Scientist: The target is inosine-5'-monophosphate dehydrogenase from Gammaproteobacteria: MTTTMLVREVMTSPSPFVKQGSDLGEVVKTLLEHGVFGLPVINDQHNLVGFVSEQDCIHTVLVSSYHCEGSPIVDEVMSREVLSVEADMSIIDLAQKMGKNKPKSYPVTEDGQLIGLVTRSAILESLWENRASCDLPNSKT

The starting minibinder is: MKGLSKEEKIERFKKLVLIELRNFKEAVENPDKYGYNDKLLIFDGKRVIRYIIKYGKKVLKELQ

Backbone model:
Amino acid sequence: MTTTMLVREVMTSPSPFVKQGSDLGEVVKTLLEHGVFGLPVINDQHNLVGFVSEQDCIHTVLVSSYHCEGSPIVDEVMSREVLSVEADMSIIDLAQKMGKNKPKSYPVTEDGQLIGLVTRSAILESLWENRASCDLPNSKT
Amino acid sequence: MKGLSKEEKIERFKKLVLIELRNFKEAVENPDKYGYNDKLLIFDGKRVIRYIIKYGKKVLKELQ
Repeated sequence: MTTTMLVREVMTSPSPFVKQGSDLGEVVKTLLEHGVFGLPVINDQHNLVGFVSEQDCIHTVLVSSYHCEGSPIVDEVMSREVLSVEADMSIIDLAQKMGKNKPKSYPVTEDGQLIGLVTRSAILESLWENRASCDLPNSKT
Repeated sequence: MKGLSKEEKIERFKKLVLIELRNFKEAVENPDKYGYNDKLLIFDGKRVIRYIIKYGKKVLKELQ
């Protein structure tokens, strides 16, 4: 159908993020302030270079507290192979790619630059709000 | 977009450009909220401009 919503229309933008080299404290602060389950990591040119989850932070906090070592930087805990999506991808195509084992959120990029964050919940809300107007062929004359 | 009329393509262009401008305005007005410094705002602004130009050129070609 021609009226497909694009990721750029549904994503959270601007996205919260942390910069490469940020310490874990800054990552945790940003996660909690925005109520997100993960953060894109960007370089000095706003390019997406990693993704760090709440789970990554929990594990690292436990290890750091146990050994009383200095705070790690995000580069040491982030995933470098990031599952990201293009802003002009359709919501339907993204929803079909999201499976039971895929992330709950995806950084959104344009030409490698971070422009947003799209969540499974936002996709569901968009699909629900943009379902047919309930004017089913058999319910209307 | 496949199957859109000329008028629908124009309206979609207007909508998507306004979304980009709204998002960039939010970043400019609230940089600390999102972690922007001036350099990152400039890079994002450059991206926004490239998007508008690229999409505008695409729509104009499709209106020929």

Colleague: All structures and binding outcomes here are computed predictions, not measurements.

Scientist: The first step is Lys54Arg, in the binder's second helix, where the lysine has no steady target contact. Should I expect it to boost binding?

Colleague: Yes, a boost is predicted, making this the current lead. Arg54 forms a salt bridge with target Asp111, perhaps because its broad guanidinium group reaches the carboxylate more easily. Binder Tyr34 and Asp44 also gain contacts.

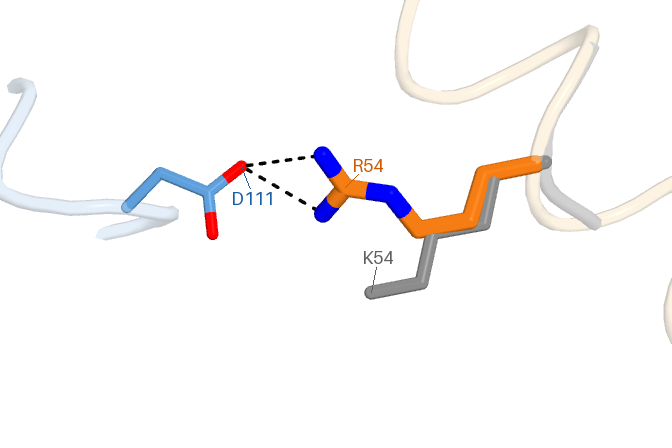
Lys54Arg beside target Asp111, with the old side chain gray, the new one orange and target residues blue. Each close-up shows one of several predicted models, with close polar atoms joined by dashes; some don't hold up in repeat predictions, and the text doesn't count them.

Scientist: Glu20Tyr replaces a first-helix glutamate that pairs with target Arg8. How should it rank against the current lead?

Colleague: Far below it in predicted binding, with no reliable placement on the target. Losing the charge that complements Arg8 is a plausible cause.

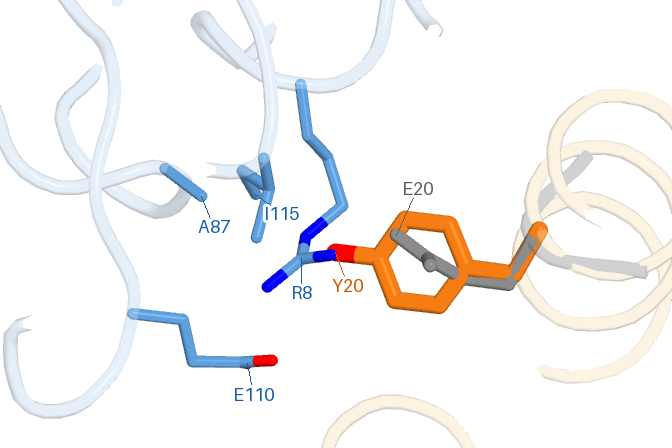
Glu20Tyr laid onto the earlier design's pose, with target Arg8, Ala87, Glu110 and Ile115.

Scientist: In the second helix, binder Phe43 rests against target Gln45 and has a backbone hydrogen bond to Gln113. How does Phe43Ile affect the bound state?

Colleague: The modelled complex is stabilised, so the change is kept. Ile43 still meets Gln45 but loses the hydrogen bond. A smaller side chain may fit more comfortably, though the contacts don't explain the gain.

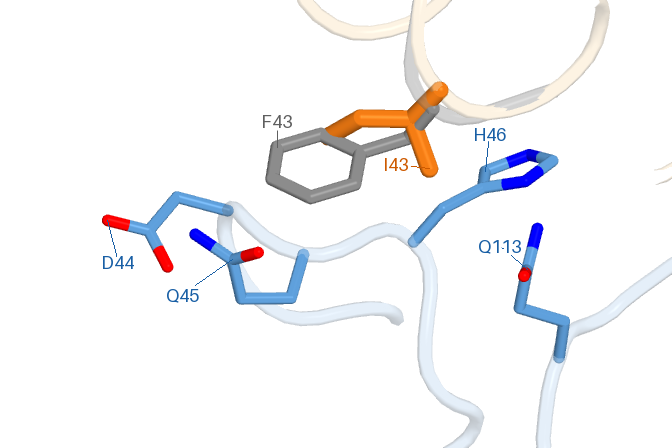
Phe43Ile with target Asp44, Gln45, His46 and Gln113.

Scientist: Nearby, binder Leu40 nestles against target Phe17, Ile42 and His46. Does Leu40Lys bind less well than the current lead?

Colleague: Yes, less well, by prediction. Lys40 retains only His46, and some contacts elsewhere disappear. A charged tip probably suits the hydrophobic Phe17 and Ile42 poorly.

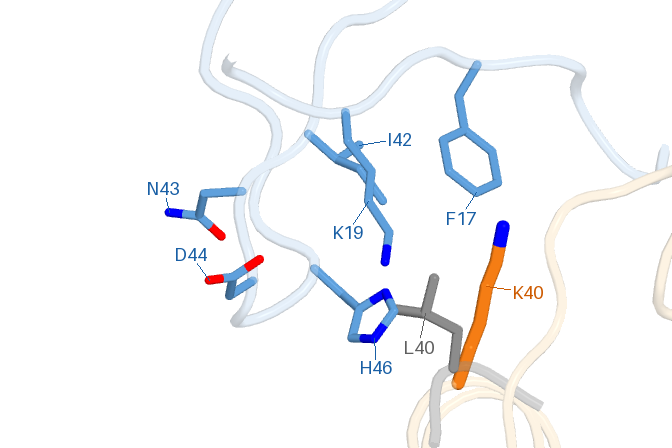
Leu40Lys with target Phe17, Lys19, Ile42 and His46.

Scientist: Glu20Gln/Ala27Ile alters the partner of target Arg8 and a first-helix alanine that grazes target Pro14. Should I expect tighter binding?

Colleague: No, expect a steep decline, with no dependable bound arrangement. Glutamine cannot supply a salt bridge, which may be the trouble, but isoleucine's added bulk could also contribute.

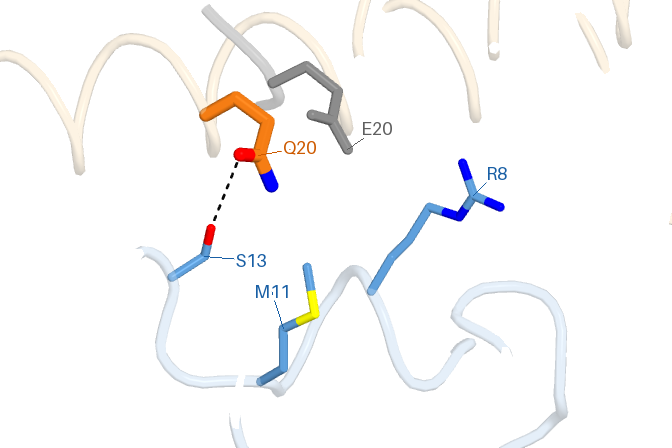
Glu20Gln with target Arg8, Met11 and Ser13.

Scientist: Leu40Val shortens the side chain lying against target Phe17, Ile42 and His46. Where does it rank?

Colleague: Far below the current lead in the predictions. Val40 touches only His46, and binder Tyr34 loses target Ser15 and Pro16. Taken with the lysine result, this suggests the patch needs leucine's reach as well as its hydrophobicity.

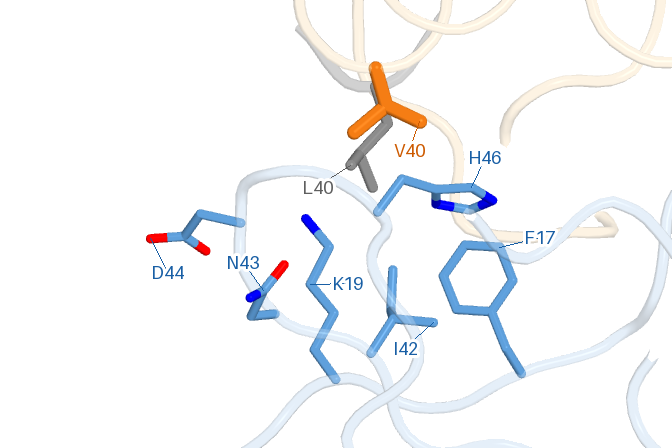
Leu40Val with target Phe17, Lys19, Ile42 and His46.

Scientist: Binder Arg50, in the second helix, just brushes target Asp111 and Gln113. How would you characterise the impact of Arg50His?

Colleague: The computed stability is essentially unaltered, so the current lead stays. His50 has no lasting contact, while binder Arg54 gains a salt bridge to target Glu110. Arg50 probably contributes little.

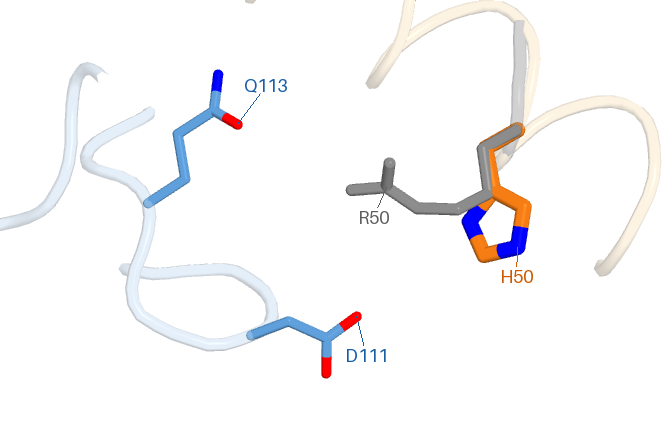
Arg50His with target Asp111 and Gln113.

Scientist: Leu16Ile changes a first-helix residue that leans on target Arg8 and Glu9. Does it bind less well?

Colleague: No, it is predicted to bind about as well, and is not kept. Ile16 touches only Glu9, while binder Tyr51 gains a hydrogen bond to target Arg8, possibly offsetting the loss.

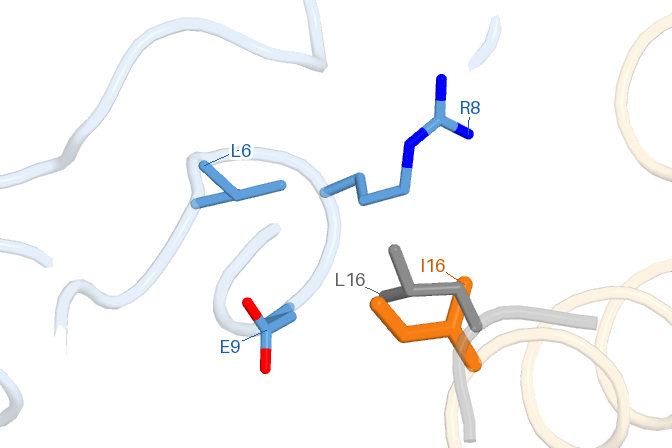
Leu16Ile with target Leu6, Arg8 and Glu9.

Scientist: The binder's Asp44, in the second helix, sits against target His46. Should Asp44Glu boost binding?

Colleague: No, expect no real change, so aspartate stays. The longer glutamate keeps His46 and hydrogen-bonds to target Gln113, but binder Tyr34 loses target Ser15. The effects may cancel.

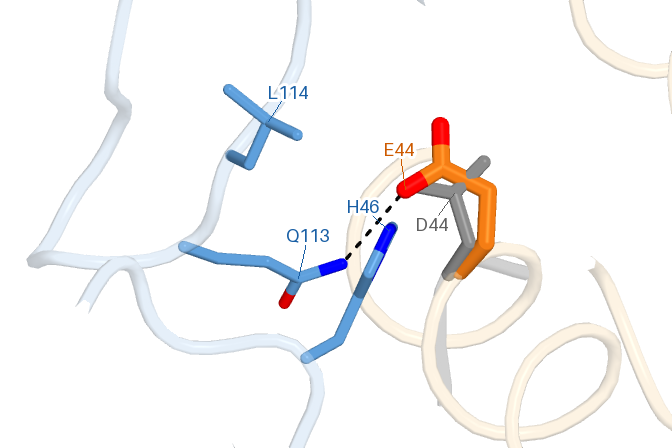
Asp44Glu with target His46, Gln113 and Leu114.

Scientist: Arg50Tyr puts an aromatic ring where arginine skims target Asp111 and Gln113. How should it be ranked?

Colleague: Level with the current lead in predicted binding, and it is not adopted. Like histidine, tyrosine finds no steady partner, suggesting this position is peripheral.

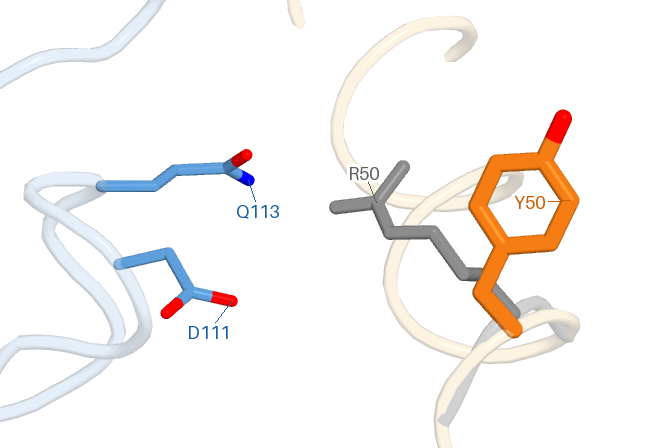
Arg50Tyr with target Asp111 and Gln113.

Scientist: Next door, binder Tyr51 lies against target Arg8 and Glu110. What does Tyr51Gln do to the bound state?

Colleague: The modelled complex is greatly destabilised. Gln51 hydrogen-bonds to Glu110 but leaves Arg8. Binder Arg54 swaps target Asp111 for Asp88 and sits near the like charge of Arg8. The ring probably provides packing that a hydrogen bond cannot replace.

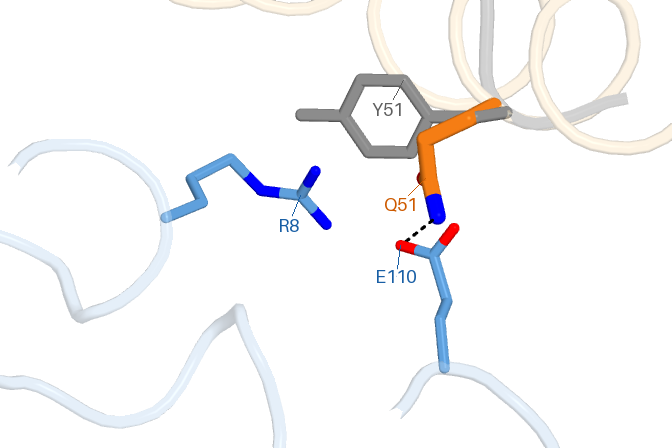
Tyr51Gln with target Arg8 and Glu110.

Scientist: Glu20Leu/Ile43Leu changes the residues that pair with target Arg8 and touch target Gln45, respectively. Is binding weaker than for the current lead?

Colleague: Yes, it is predicted to be far weaker, and no trustworthy pose emerges. Neither change is isolated, but all the variants lacking Glu20 fare this way, which points to its salt bridge.

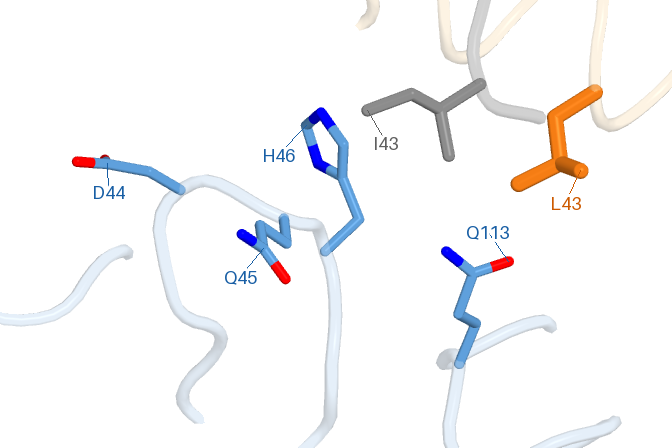
Ile43Leu with target Asp44, Gln45, His46 and Gln113.

Scientist: Leu4, in the binder's opening loop, has no regular target partner. Should I expect a boost from Leu4Tyr?

Colleague: No, expect much the same binding, so leucine stays. Tyr4 only grazes target Thr2, Thr3 and Thr4, probably too lightly to matter.

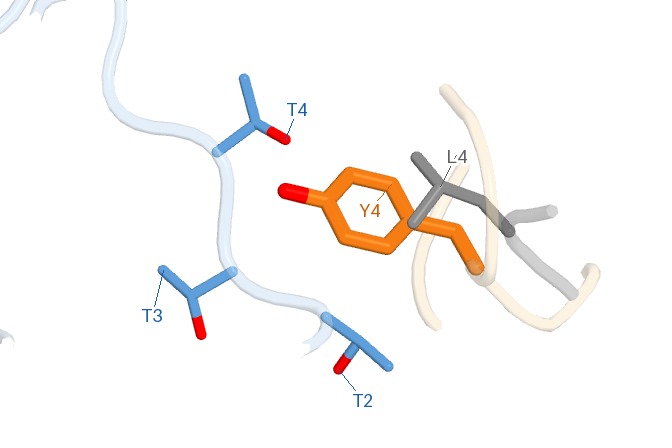
Leu4Tyr with target Thr2, Thr3 and Thr4.

Scientist: Binder Ile19, in the first helix, rests on target Glu9, and binder Asn37, in the connecting loop, brushes target Lys19. Where does Ile19Leu/Asn37Asp rank?

Colleague: Above the current lead in predicted binding, so both changes carry forward. Leu19 still meets Glu9, and Asp37 forms a salt bridge with Lys19, although binder Leu16 and Tyr34 shed some contact. The new charge pair is an appealing explanation, but neither change is tested alone.

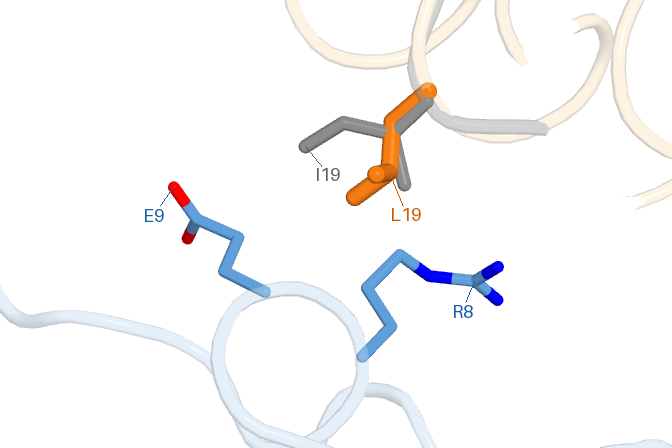
Ile19Leu with target Arg8 and Glu9.

Scientist: Lys39Glu reverses a second-helix charge that pairs with the target's Asp44. How is the bound state affected?

Colleague: Its predicted stability is about the same, and lysine is retained. Glu39 has no steady contact, but gains elsewhere may compensate, including a salt bridge from binder Arg50 to target Asp111.

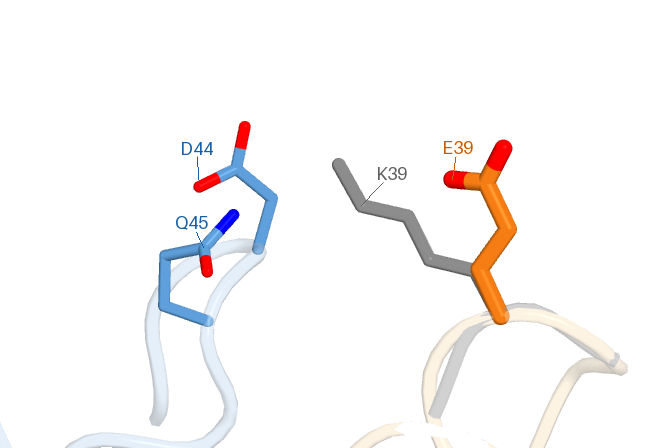
Lys39Glu with target Asp44 and Gln45.

Scientist: Leu18Asn makes a first-helix position polar, where leucine has no consistent target contact. Does it bind less well?

Colleague: No, about as well in the predictions, and the current lead stands. Asn18 also stays clear of the target, which probably explains the indifference.

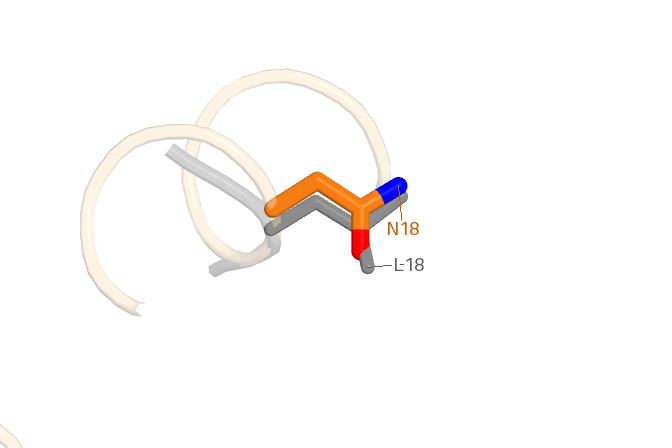
Leu18Asn, with no target residue near enough to be drawn.

Scientist: Binder Arg12, in the first helix, touches target Thr3 and pairs with Glu9, while binder Arg50 skims target Gln113. Should Arg12Asn/Arg50Tyr boost binding?

Colleague: No, expect a decline. Neither new residue holds a contact, and binder Leu19 loses target Glu9. Since Arg50Tyr alone is neutral on an earlier lead, losing Arg12's charge and reach is the likelier cause.

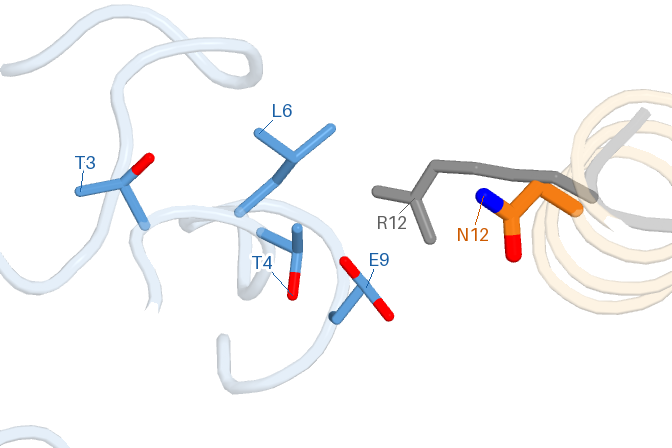
Arg12Asn with target Thr3, Thr4, Leu6 and Glu9.

Scientist: Which design is best overall?

Colleague: The one carrying Ile19Leu/Asn37Asp/Phe43Ile/Lys54Arg, which has a confidently modelled interface and is predicted to bind far better than the start: MKGLSKEEKIERFKKLVLLELRNFKEAVENPDKYGYDDKLLIIDGKRVIRYIIRYGKKVLKELQ

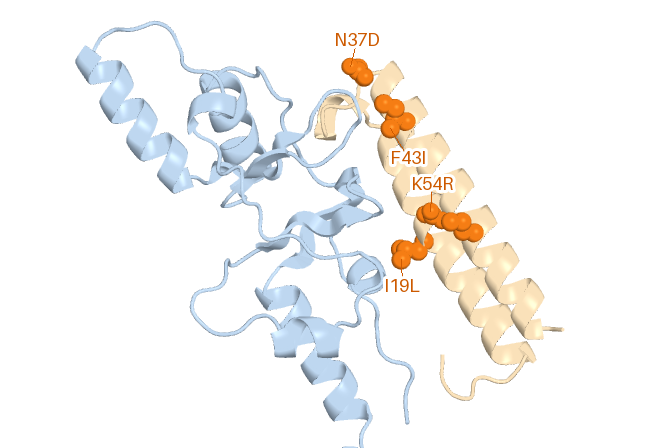
The final complex, with the target pale blue, the binder pale orange and side chains that differ from the start as orange spheres.

Scientist: What does this target want from a binder?

Colleague: The predictions favor complementary charges around well-fitted packing. On the binder, that means acidic Glu20 and Asp37 facing target Arg8 and Lys19, basic Arg12 and Lys15 facing target Glu9, and Arg47 and Arg54 facing target Glu110 and Asp111. Support for binder Lys15 and Arg47 comes from modelled contacts alone.

For packing, they favor binder Leu40 reaching target Phe17 and Ile42, binder Ile43 beside target Gln45, and the ring of binder Tyr51 against target Arg8. They argue against removing the charge at binder positions 20 or 12, shortening or charging position 40, and trading the ring at 51 for an amide. The changes tried at positions 4, 16, 18, 39, 44 and 50 make little predicted difference on their own.